An arginine on the exposed face of a helix was the landmark of this site, a long, charged side chain set between small alanines. The target was a DUF1573 domain-containing protein from Bacillota, and the binder a 94-residue minibinder that laid its strands against that helix and the adjoining loops.

Target sequence: MKDLLVDEFQHAVADCLIRHRSVLDVLSKFQEANARVHRAVAKAVTSCGCIRIHAQRPQIPAHSTLRDLKALMDDHIEGELCESCREVLEEELGTQLFYLVALCNLFDINTFDLFIKENRKLSTLGMYHIS

Starting binder: GVKNLYFEPTYLENVSLFLVQFTTEDGDDVTIIIFYFPEDKDENGEPVYFVMFKRVGPNDYEIAFYALNAEQLKDFLKEEMGDDYSKVFDVVMQ

Folding the sequences together gives this model.
Amino acid sequence: MKDLLVDEFQHAVADCLIRHRSVLDVLSKFQEANARVHRAVAKAVTSCGCIRIHAQRPQIPAHSTLRDLKALMDDHIEGELCESCREVLEEELGTQLFYLVALCNLFDINTFDLFIKENRKLSTLGMYHIS
Amino acid sequence: GVKNLYFEPTYLENVSLFLVQFTTEDGDDVTIIIFYFPEDKDENGEPVYFVMFKRVGPNDYEIAFYALNAEQLKDFLKEEMGDDYSKVFDVVMQ
Repeated sequence: MKDLLVDEFQHAVADCLIRHRSVLDVLSKFQEANARVHRAVAKAVTSCGCIRIHAQRPQIPAHSTLRDLKALMDDHIEGELCESCREVLEEELGTQLFYLVALCNLFDINTFDLFIKENRKLSTLGMYHIS
Repeated sequence: GVKNLYFEPTYLENVSLFLVQFTTEDGDDVTIIIFYFPEDKDENGEPVYFVMFKRVGPNDYEIAFYALNAEQLKDFLKEEMGDDYSKVFDVVMQ
């Protein structure tokens, strides 16, 4: 059963790209959109300060166990995105998604089918992460 | 100096990307990614370089994000790469 919203989005992106876009333009915009996502996260840390990334040098207490070390190395993020930074990041992620789908359209890859295929890999991912 | 230096600039319409990977003399693996957006300026109207830094050692690791001006970027690269810094910094400043 297909998700009609995903199909509608893929067609809308195709309509946006009918005019004058080469594969090189789409690839370049895809990479640029990725860089903009990185910048949005960096600005949340460096300009706003609503989040901090704490993995620079862990403070390891004396007599730490392996369990203690795993807790210190969790997601590396302290704080939460403020509304402004969240909106910026969401906008940039949306642009990344647009160009991901644009790339799919260039090569006749159905976006929903792509999600299904990746989800099947996730169902077997435990085999690859046992080690 | 550093070992196994890999440096790859990528020039796009609205951003330049500079991937730097190397191993330090102490055996730490370092990845530095520098993002330059020409439209981004600091309070003084000077260029800003966004830096993602990751260093993996045998017993620790470090991850940091920086927003640096050119002088700070030079000092950062000198600290991390020693005399090899100019192989990266001079290209970034071109």

All structures and binding outcomes here were computed, and none was measured.

That arginine, target R39, met binder F37, E39, D40 and F50. To one side, binder L12 through V15 lay near target Q31 and E32. To the other, the binder's fifth strand carried Y61, I63 and F65 across a largely nonpolar surface around target A42, V45, I53 and A55. Each variant was made from the best design so far, the template, and compared with it.

## Variant 1: F37E/M52H

With F37E/M52H, the binder was predicted to fall far short of the template. Binder F37 had reached from a loop to target A35, R36 and R39, while M52, on the fourth strand, had rested on target H38. The variant could not be placed reliably, so its contacts were unknown. Making both nonpolar side chains polar probably cost too much packing.

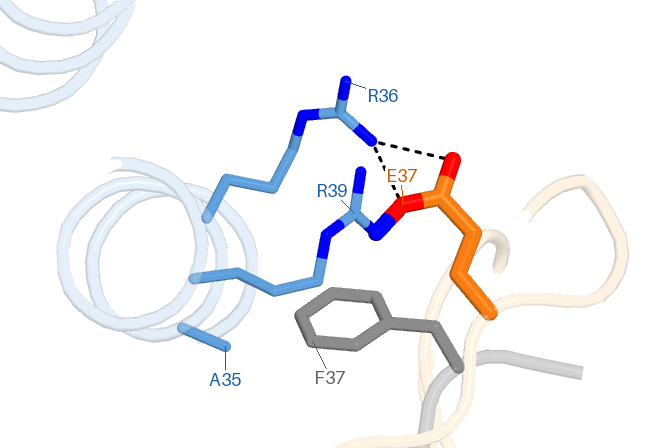
Binder F37E beside target A35, R36 and R39, with the old side chain gray, the new one orange and the target's residues blue. Here and below, any dashes link polar atoms that lie close in one sampled model; the text counts only contacts that most of the models share.

## Variant 2: I63Y/F65Y

Following I63Y/F65Y, the modelled complex was less stable. Binder I63 had covered target A55, and F65 had sat among target V41, A42, V45 and I53. No trustworthy arrangement emerged for the tyrosines, but their added bulk and hydroxyls may have suited this nonpolar surface poorly.

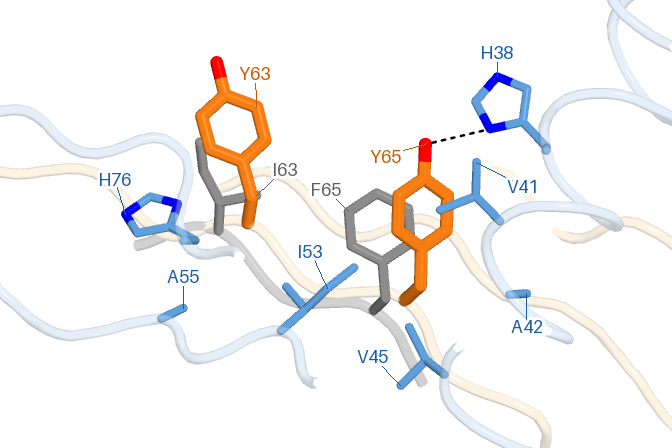
Binder I63Y/F65Y with target H38, V41, A42, V45, I53, A55 and H76.

## Variant 3: D60A

Under D60A, the predicted interface became much stronger. Binder D60, on the fifth strand, had only grazed target R57. Alanine made a backbone hydrogen bond to that arginine, and neighbouring binder Y61 gained packing against target P58. An aspartate near an arginine looks attractive on paper, but removing it apparently let the strand settle against the target loop. D60A was carried forward.

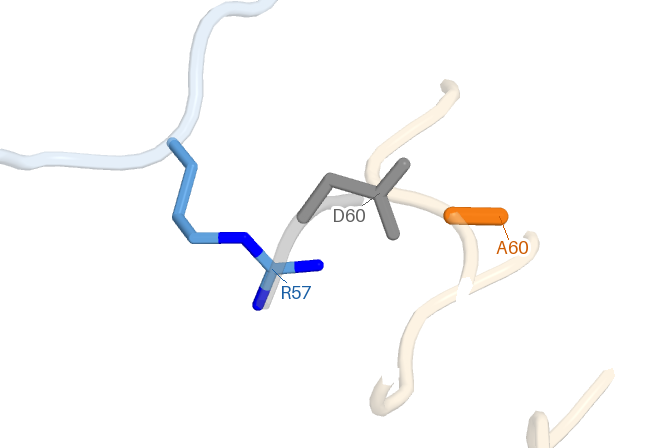
Binder D60A beside target R57, with the old binder laid onto the new pose.

## Variant 4: N14E/Y61Q

The N14E/Y61Q variant, set against the template, was a far weaker predicted binder. Binder Y61 had spread across target A55, Q56, R57 and P58, whereas glutamine merely brushed target M73. In the binder loop, E14 gained a salt bridge to target R36 but traded the hydrogen bond to target E32 for a close approach of like charges. The binder shifted, and its G57 and A60 lost their backbone hydrogen bonds to target R57. Either substitution could have driven the loss.

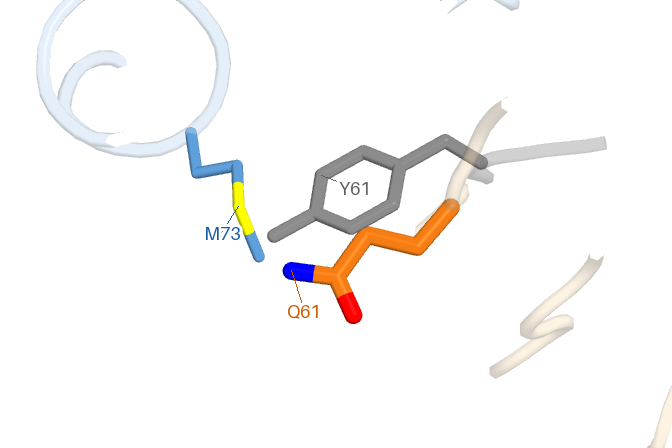
Binder Y61Q near target M73, with the old binder superposed on the new pose.

## Variant 5: I63L/F65I

With I63L/F65I, the binder was predicted to outperform the template. Binder I65 kept target A42, V45 and I53 but let go of V41, and binder L63 kept target A55 and H76 but released I53. Meanwhile binder F50 gained contact with target A42. The smaller side chain at 65 may have allowed the sheet to seat better, although the two effects could not be separated. Both substitutions joined the template.

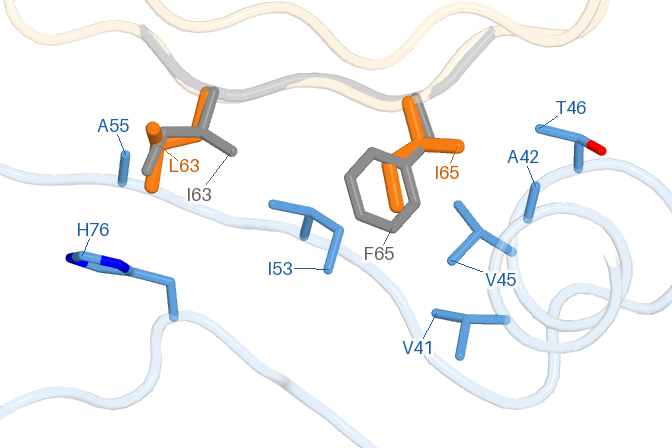
Binder I63L/F65I facing target V41, A42, V45, I53, A55 and H76.

## Variant 6: F37E/I65Y

Following F37E/I65Y, the computed complex was far less stable. Binder E37 formed salt bridges with target R36 and R39, and binder Y65 hydrogen-bonded to target H38. However, target A35 lost its packing with binder positions 15 and 37, and target R39 its packing with binder D40 and F50. The new polar contacts, which carry a cost in shedding water, seemingly did not repay those losses.

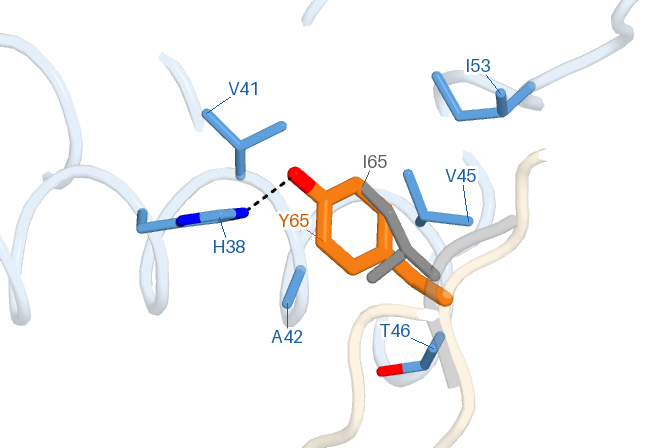
Binder I65Y among target H38, V41, A42, V45 and I53.

## Variant 7: D40E/I65M

Under D40E/I65M, the modelled interface became much weaker. Binder E40 preserved the salt bridges to target R39 and K43, while binder M65 exchanged target V45 for V41. Binder F50, M52 and L63 came away from target A42, H38 and H76, respectively. Longer, more flexible side chains may have unsettled the sheet, even though each substitution looked conservative.

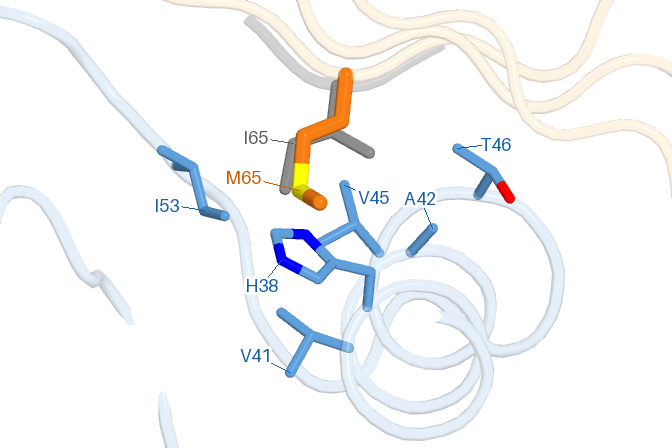
Binder I65M among target H38, V41, A42, V45 and I53.

## Variant 8: F50Y/M52F

Set against the template, F50Y/M52F was a stronger predicted binder. On the fourth strand, Y50 retained the contacts with target R39, A42 and K43, and F52 kept target H38 while also reaching A42. A rigid ring plausibly covered the space over that small alanine better than methionine, though the tyrosine may have contributed too. Both were carried forward.

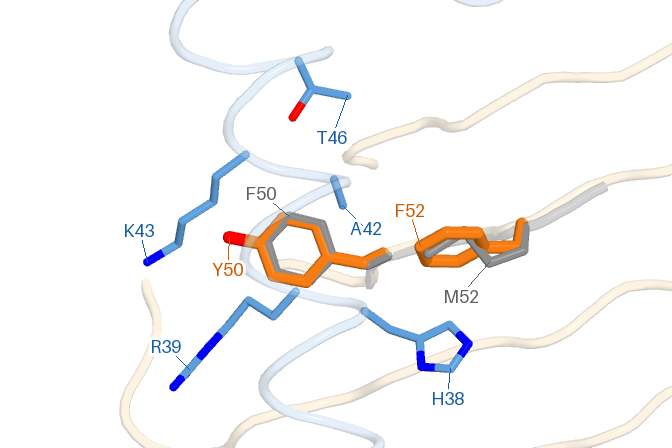
Binder F50Y/M52F against target H38, R39, A42, K43 and T46.

## Variant 9: F37H

With F37H, the binder was predicted to underperform the template. Histidine still lay against target A35 and R39 but no longer against R36. Binder D40 and Y50 also stopped packing against target R39, and gains such as a salt bridge from binder E39 to target R36 did not compensate. This lone substitution suggested that the alanine and the arginine stems preferred a larger, nonpolar ring.

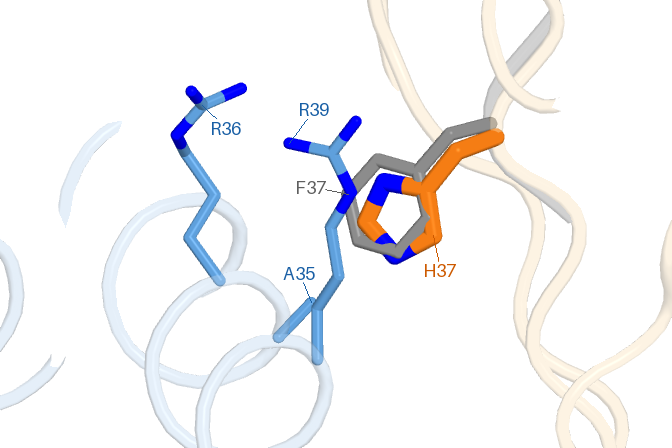
Binder F37H beside target A35, R36 and R39.

## Variant 10: D40P

Following D40P, the modelled complex was less stable. Binder D40 had paired its charge with target R39 and K43, whereas proline scarcely reached R39. Losing the salt bridges was the simplest explanation, although proline may also have constrained the loop.

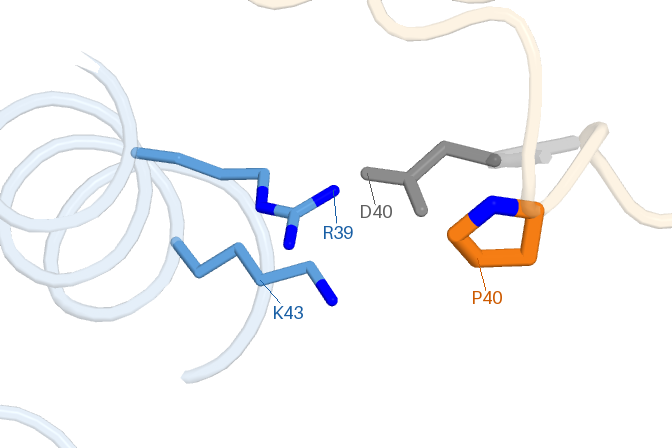
Binder D40P beside target R39 and K43.

## Variant 11: Y50D/L63I

Under Y50D/L63I, the predicted interface became neither appreciably stronger nor weaker. Binder D50 stayed on target A42, gave up R39 and formed a salt bridge with K43. Binder I63 added target I53 to its contacts, and binder E39 paired with target R36. These gains may have balanced the loss of the ring, and the template was kept.

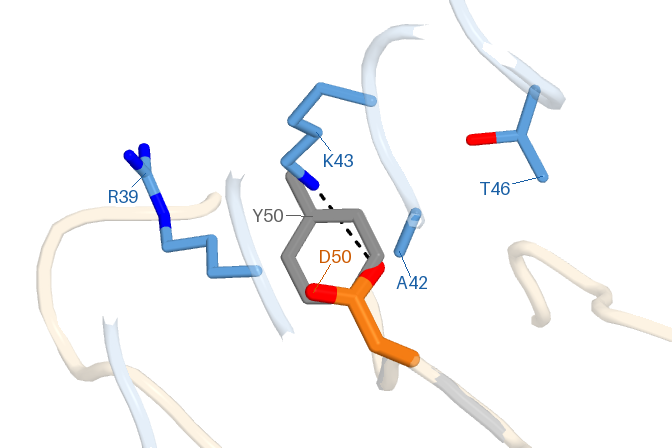
Binder Y50D with target R39, A42, K43 and T46.

## Variant 12: L12Y/A60L

The L12Y/A60L variant was expected to bind far more weakly than the template. On the first strand, Y12 kept target Q31 but touched S28 instead of E32. Binder L60 lost the backbone hydrogen bond to target R57, and binder Y61 left target P58. This undid the contacts gained with D60A, pointing to bulk at 60 as a likely cause without clearing L12Y.

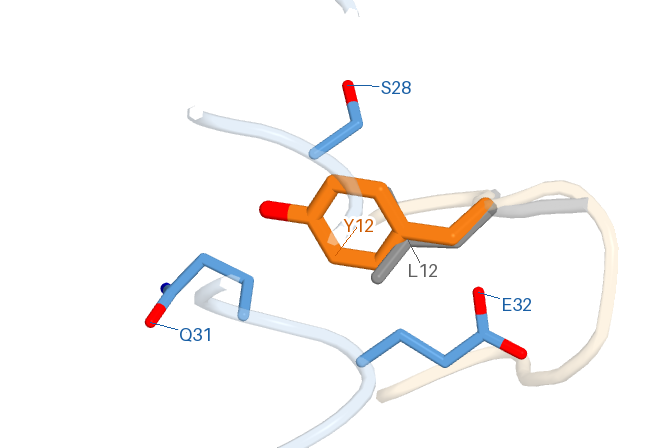
Binder L12Y beside target S28, Q31 and E32.

## Variant 13: G57S/L63V

With G57S/L63V, the binder fell below the template in the predictions. Binder S57 maintained the backbone hydrogen bond to target R57, but the shorter V63 lost target H76, and binder Y61 lost target P58. Packing along the target loops seemed to have loosened, through either substitution or both.

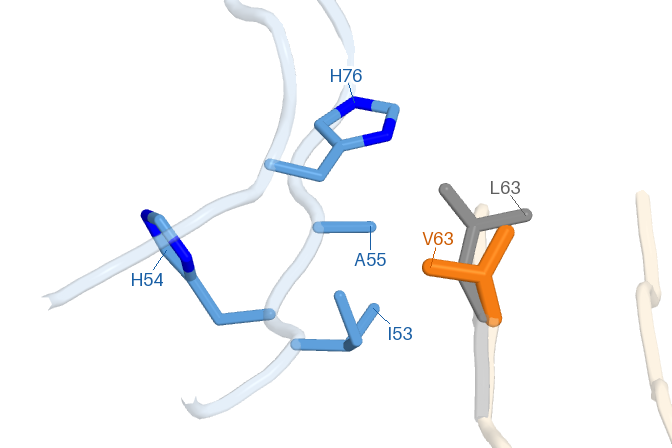
Binder L63V with target I53, H54, A55 and H76.

## Variant 14: F37D/G57E

Following F37D/G57E, the computed complex was far less stable, and its geometry was too uncertain to read. The binder had given up the ring that covered target A35, R36 and R39, along with the glycine whose backbone bonded to target R57. The result agreed with the earlier polar replacements of F37, though G57E could have shared the blame.

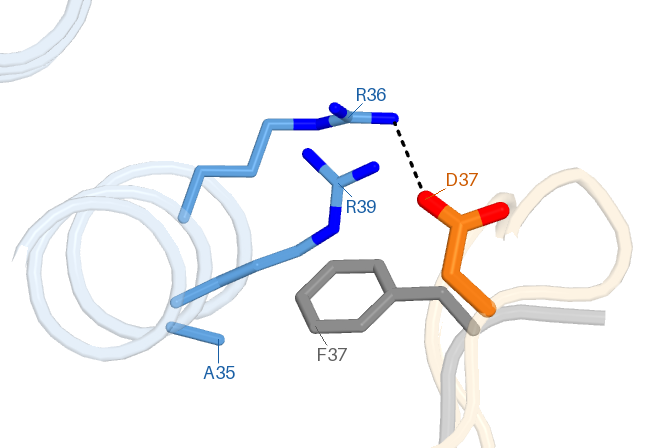
Binder F37D beside target A35, R36 and R39.

## Variant 15: Y50E/G57Q

Under Y50E/G57Q, the modelled interface became much weaker. Binder E50 kept target A42 and hydrogen-bonded to T46, but left R39 and K43. Binder Q57 and A60 lacked the backbone hydrogen bonds to target R57, and binder Y61 slipped off target P58. Since an acid at 50 had been tolerated in Y50D/L63I, replacing the glycine was a plausible cause, though glutamate also missed the salt bridge that aspartate had made.

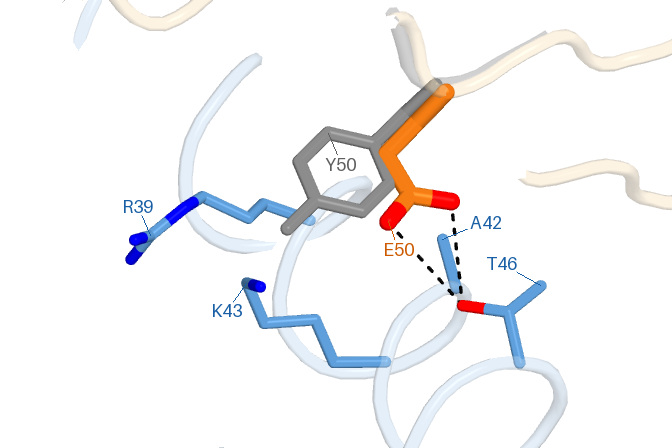
Binder Y50E with target R39, A42, K43 and T46.

## Variant 16: L63E/A67R

Compared with the template, L63E/A67R was a weaker predicted binder. Binder E63 still met target A55 and H76, even adding a hydrogen bond to the histidine, and binder R67 rested on target T46 as alanine had. The contacts did not explain the result, though partly burying new charges may have been costly.

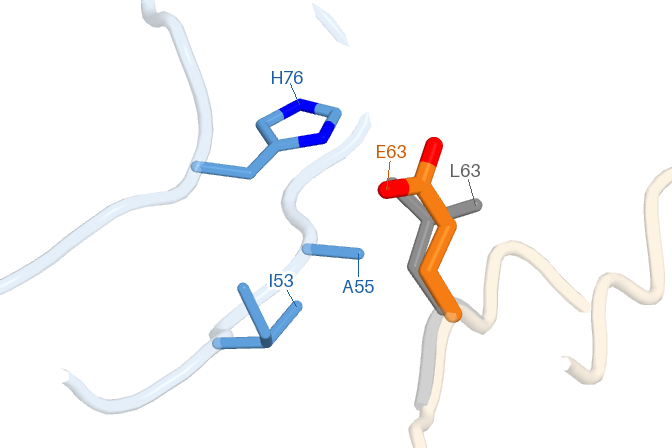
Binder L63E with target I53, A55 and H76.

## Variant 17: L12G/F35D

With L12G/F35D, the binder was predicted to underperform the template. Glycine gave up the leucine's packing against target Q31 and E32. On the third strand, D35 offered a hydrogen bond to target H38 where the ring had covered both A35 and H38. Salt bridges from binder E13 to target K29 and from binder D40 to target K43 also disappeared. These losses probably outweighed new contacts from binder L17 and Y61.

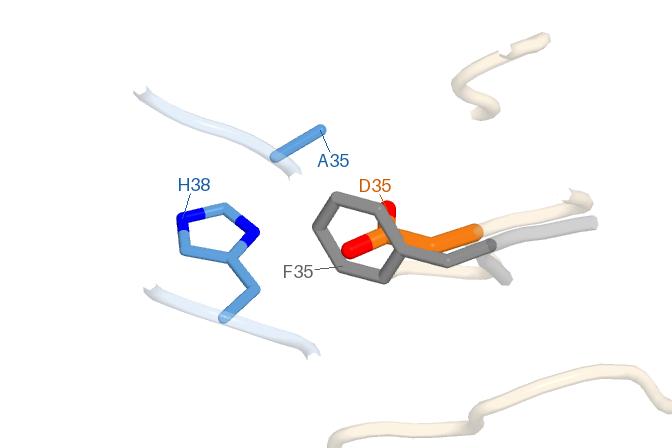
Binder F35D beside target A35 and H38.

## Variant 18: T10Q/L63V

Following T10Q/L63V, the modelled complex was about equally stable. Binder Q10, on the first strand, hydrogen-bonded to target Q31, which threonine had hardly reached. Binder V63 kept target A55 and exchanged H76 for I53. Either both changes mattered little or they offset each other, and the template stayed.

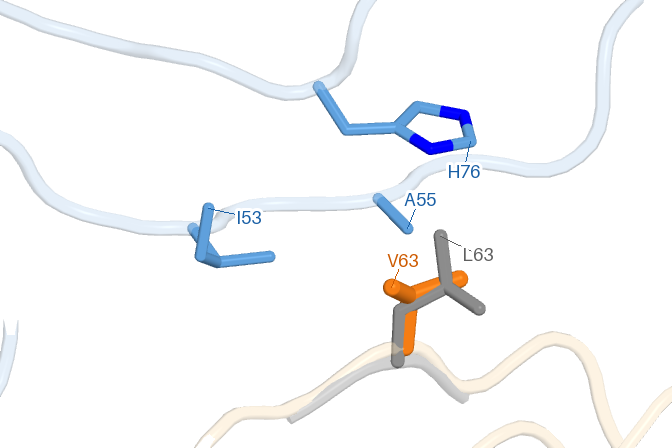
Binder L63V with target I53, A55 and H76.

## Variant 19: T10Y/A64E

Under T10Y/A64E, the predicted interface became weaker. Binder T10 and A64 had only skimmed target Q31 and I53, respectively, and neither replacement held a persistent contact. Such marginal changes in contact left the decline unexplained.

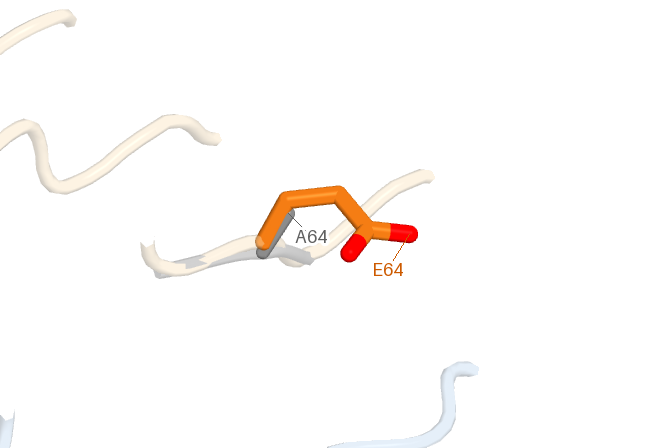
Binder A64E, with no target residue close enough to be drawn.

## What the predictions favored

The best design was variant 8, which carried F50Y/M52F/D60A/I63L/F65I relative to the start. It was predicted to bind far better than the starting binder, with a confidently modelled interface.

Final binder: GVKNLYFEPTYLENVSLFLVQFTTEDGDDVTIIIFYFPEDKDENGEPVYYVFFKRVGPNAYELAIYALNAEQLKDFLKEEMGDDYSKVFDVVMQ

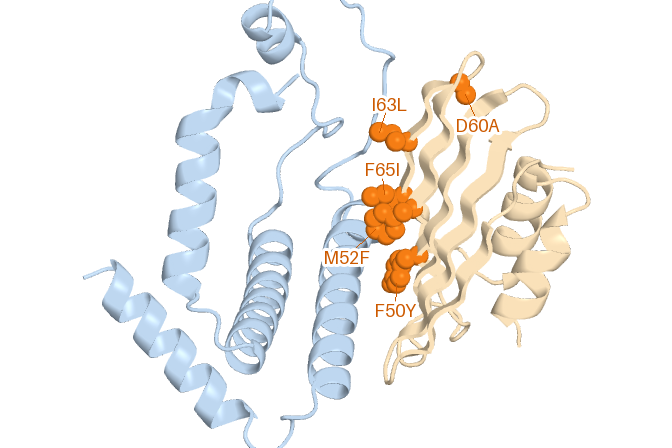
The whole final complex, with the target pale blue, the binder pale orange and the side chains that differ from the start as orange spheres.

Along the target helix, the predictions favored nonpolar cover for the small alanines. The clearest case was phenylalanine at binder 37, over target A35, R36 and R39, where even histidine fell short. Binder L12, F35, Y50 and F52 extended that cover, although they were tested only in pairs and position 50 accepted aspartate in one of them. Charge was favored at binder D40, where it could pair with target R39 and K43.

Toward the target loops, the predictions favored small residues beside target R57, namely alanine at binder 60 and probably glycine at 57, with the ring of binder Y61 lying along target A55 to P58. Branched aliphatic side chains suited binder 63 and 65, with isoleucine at 65 over target A42, V45 and I53, and some latitude at 63.

Designs fared worse in the models when they carried polar residues at binder 37, larger ones at 57 or 60, or tyrosine or methionine at 65, although most of that evidence came from paired substitutions. A new salt bridge or hydrogen bond seldom made up for the packing lost alongside it.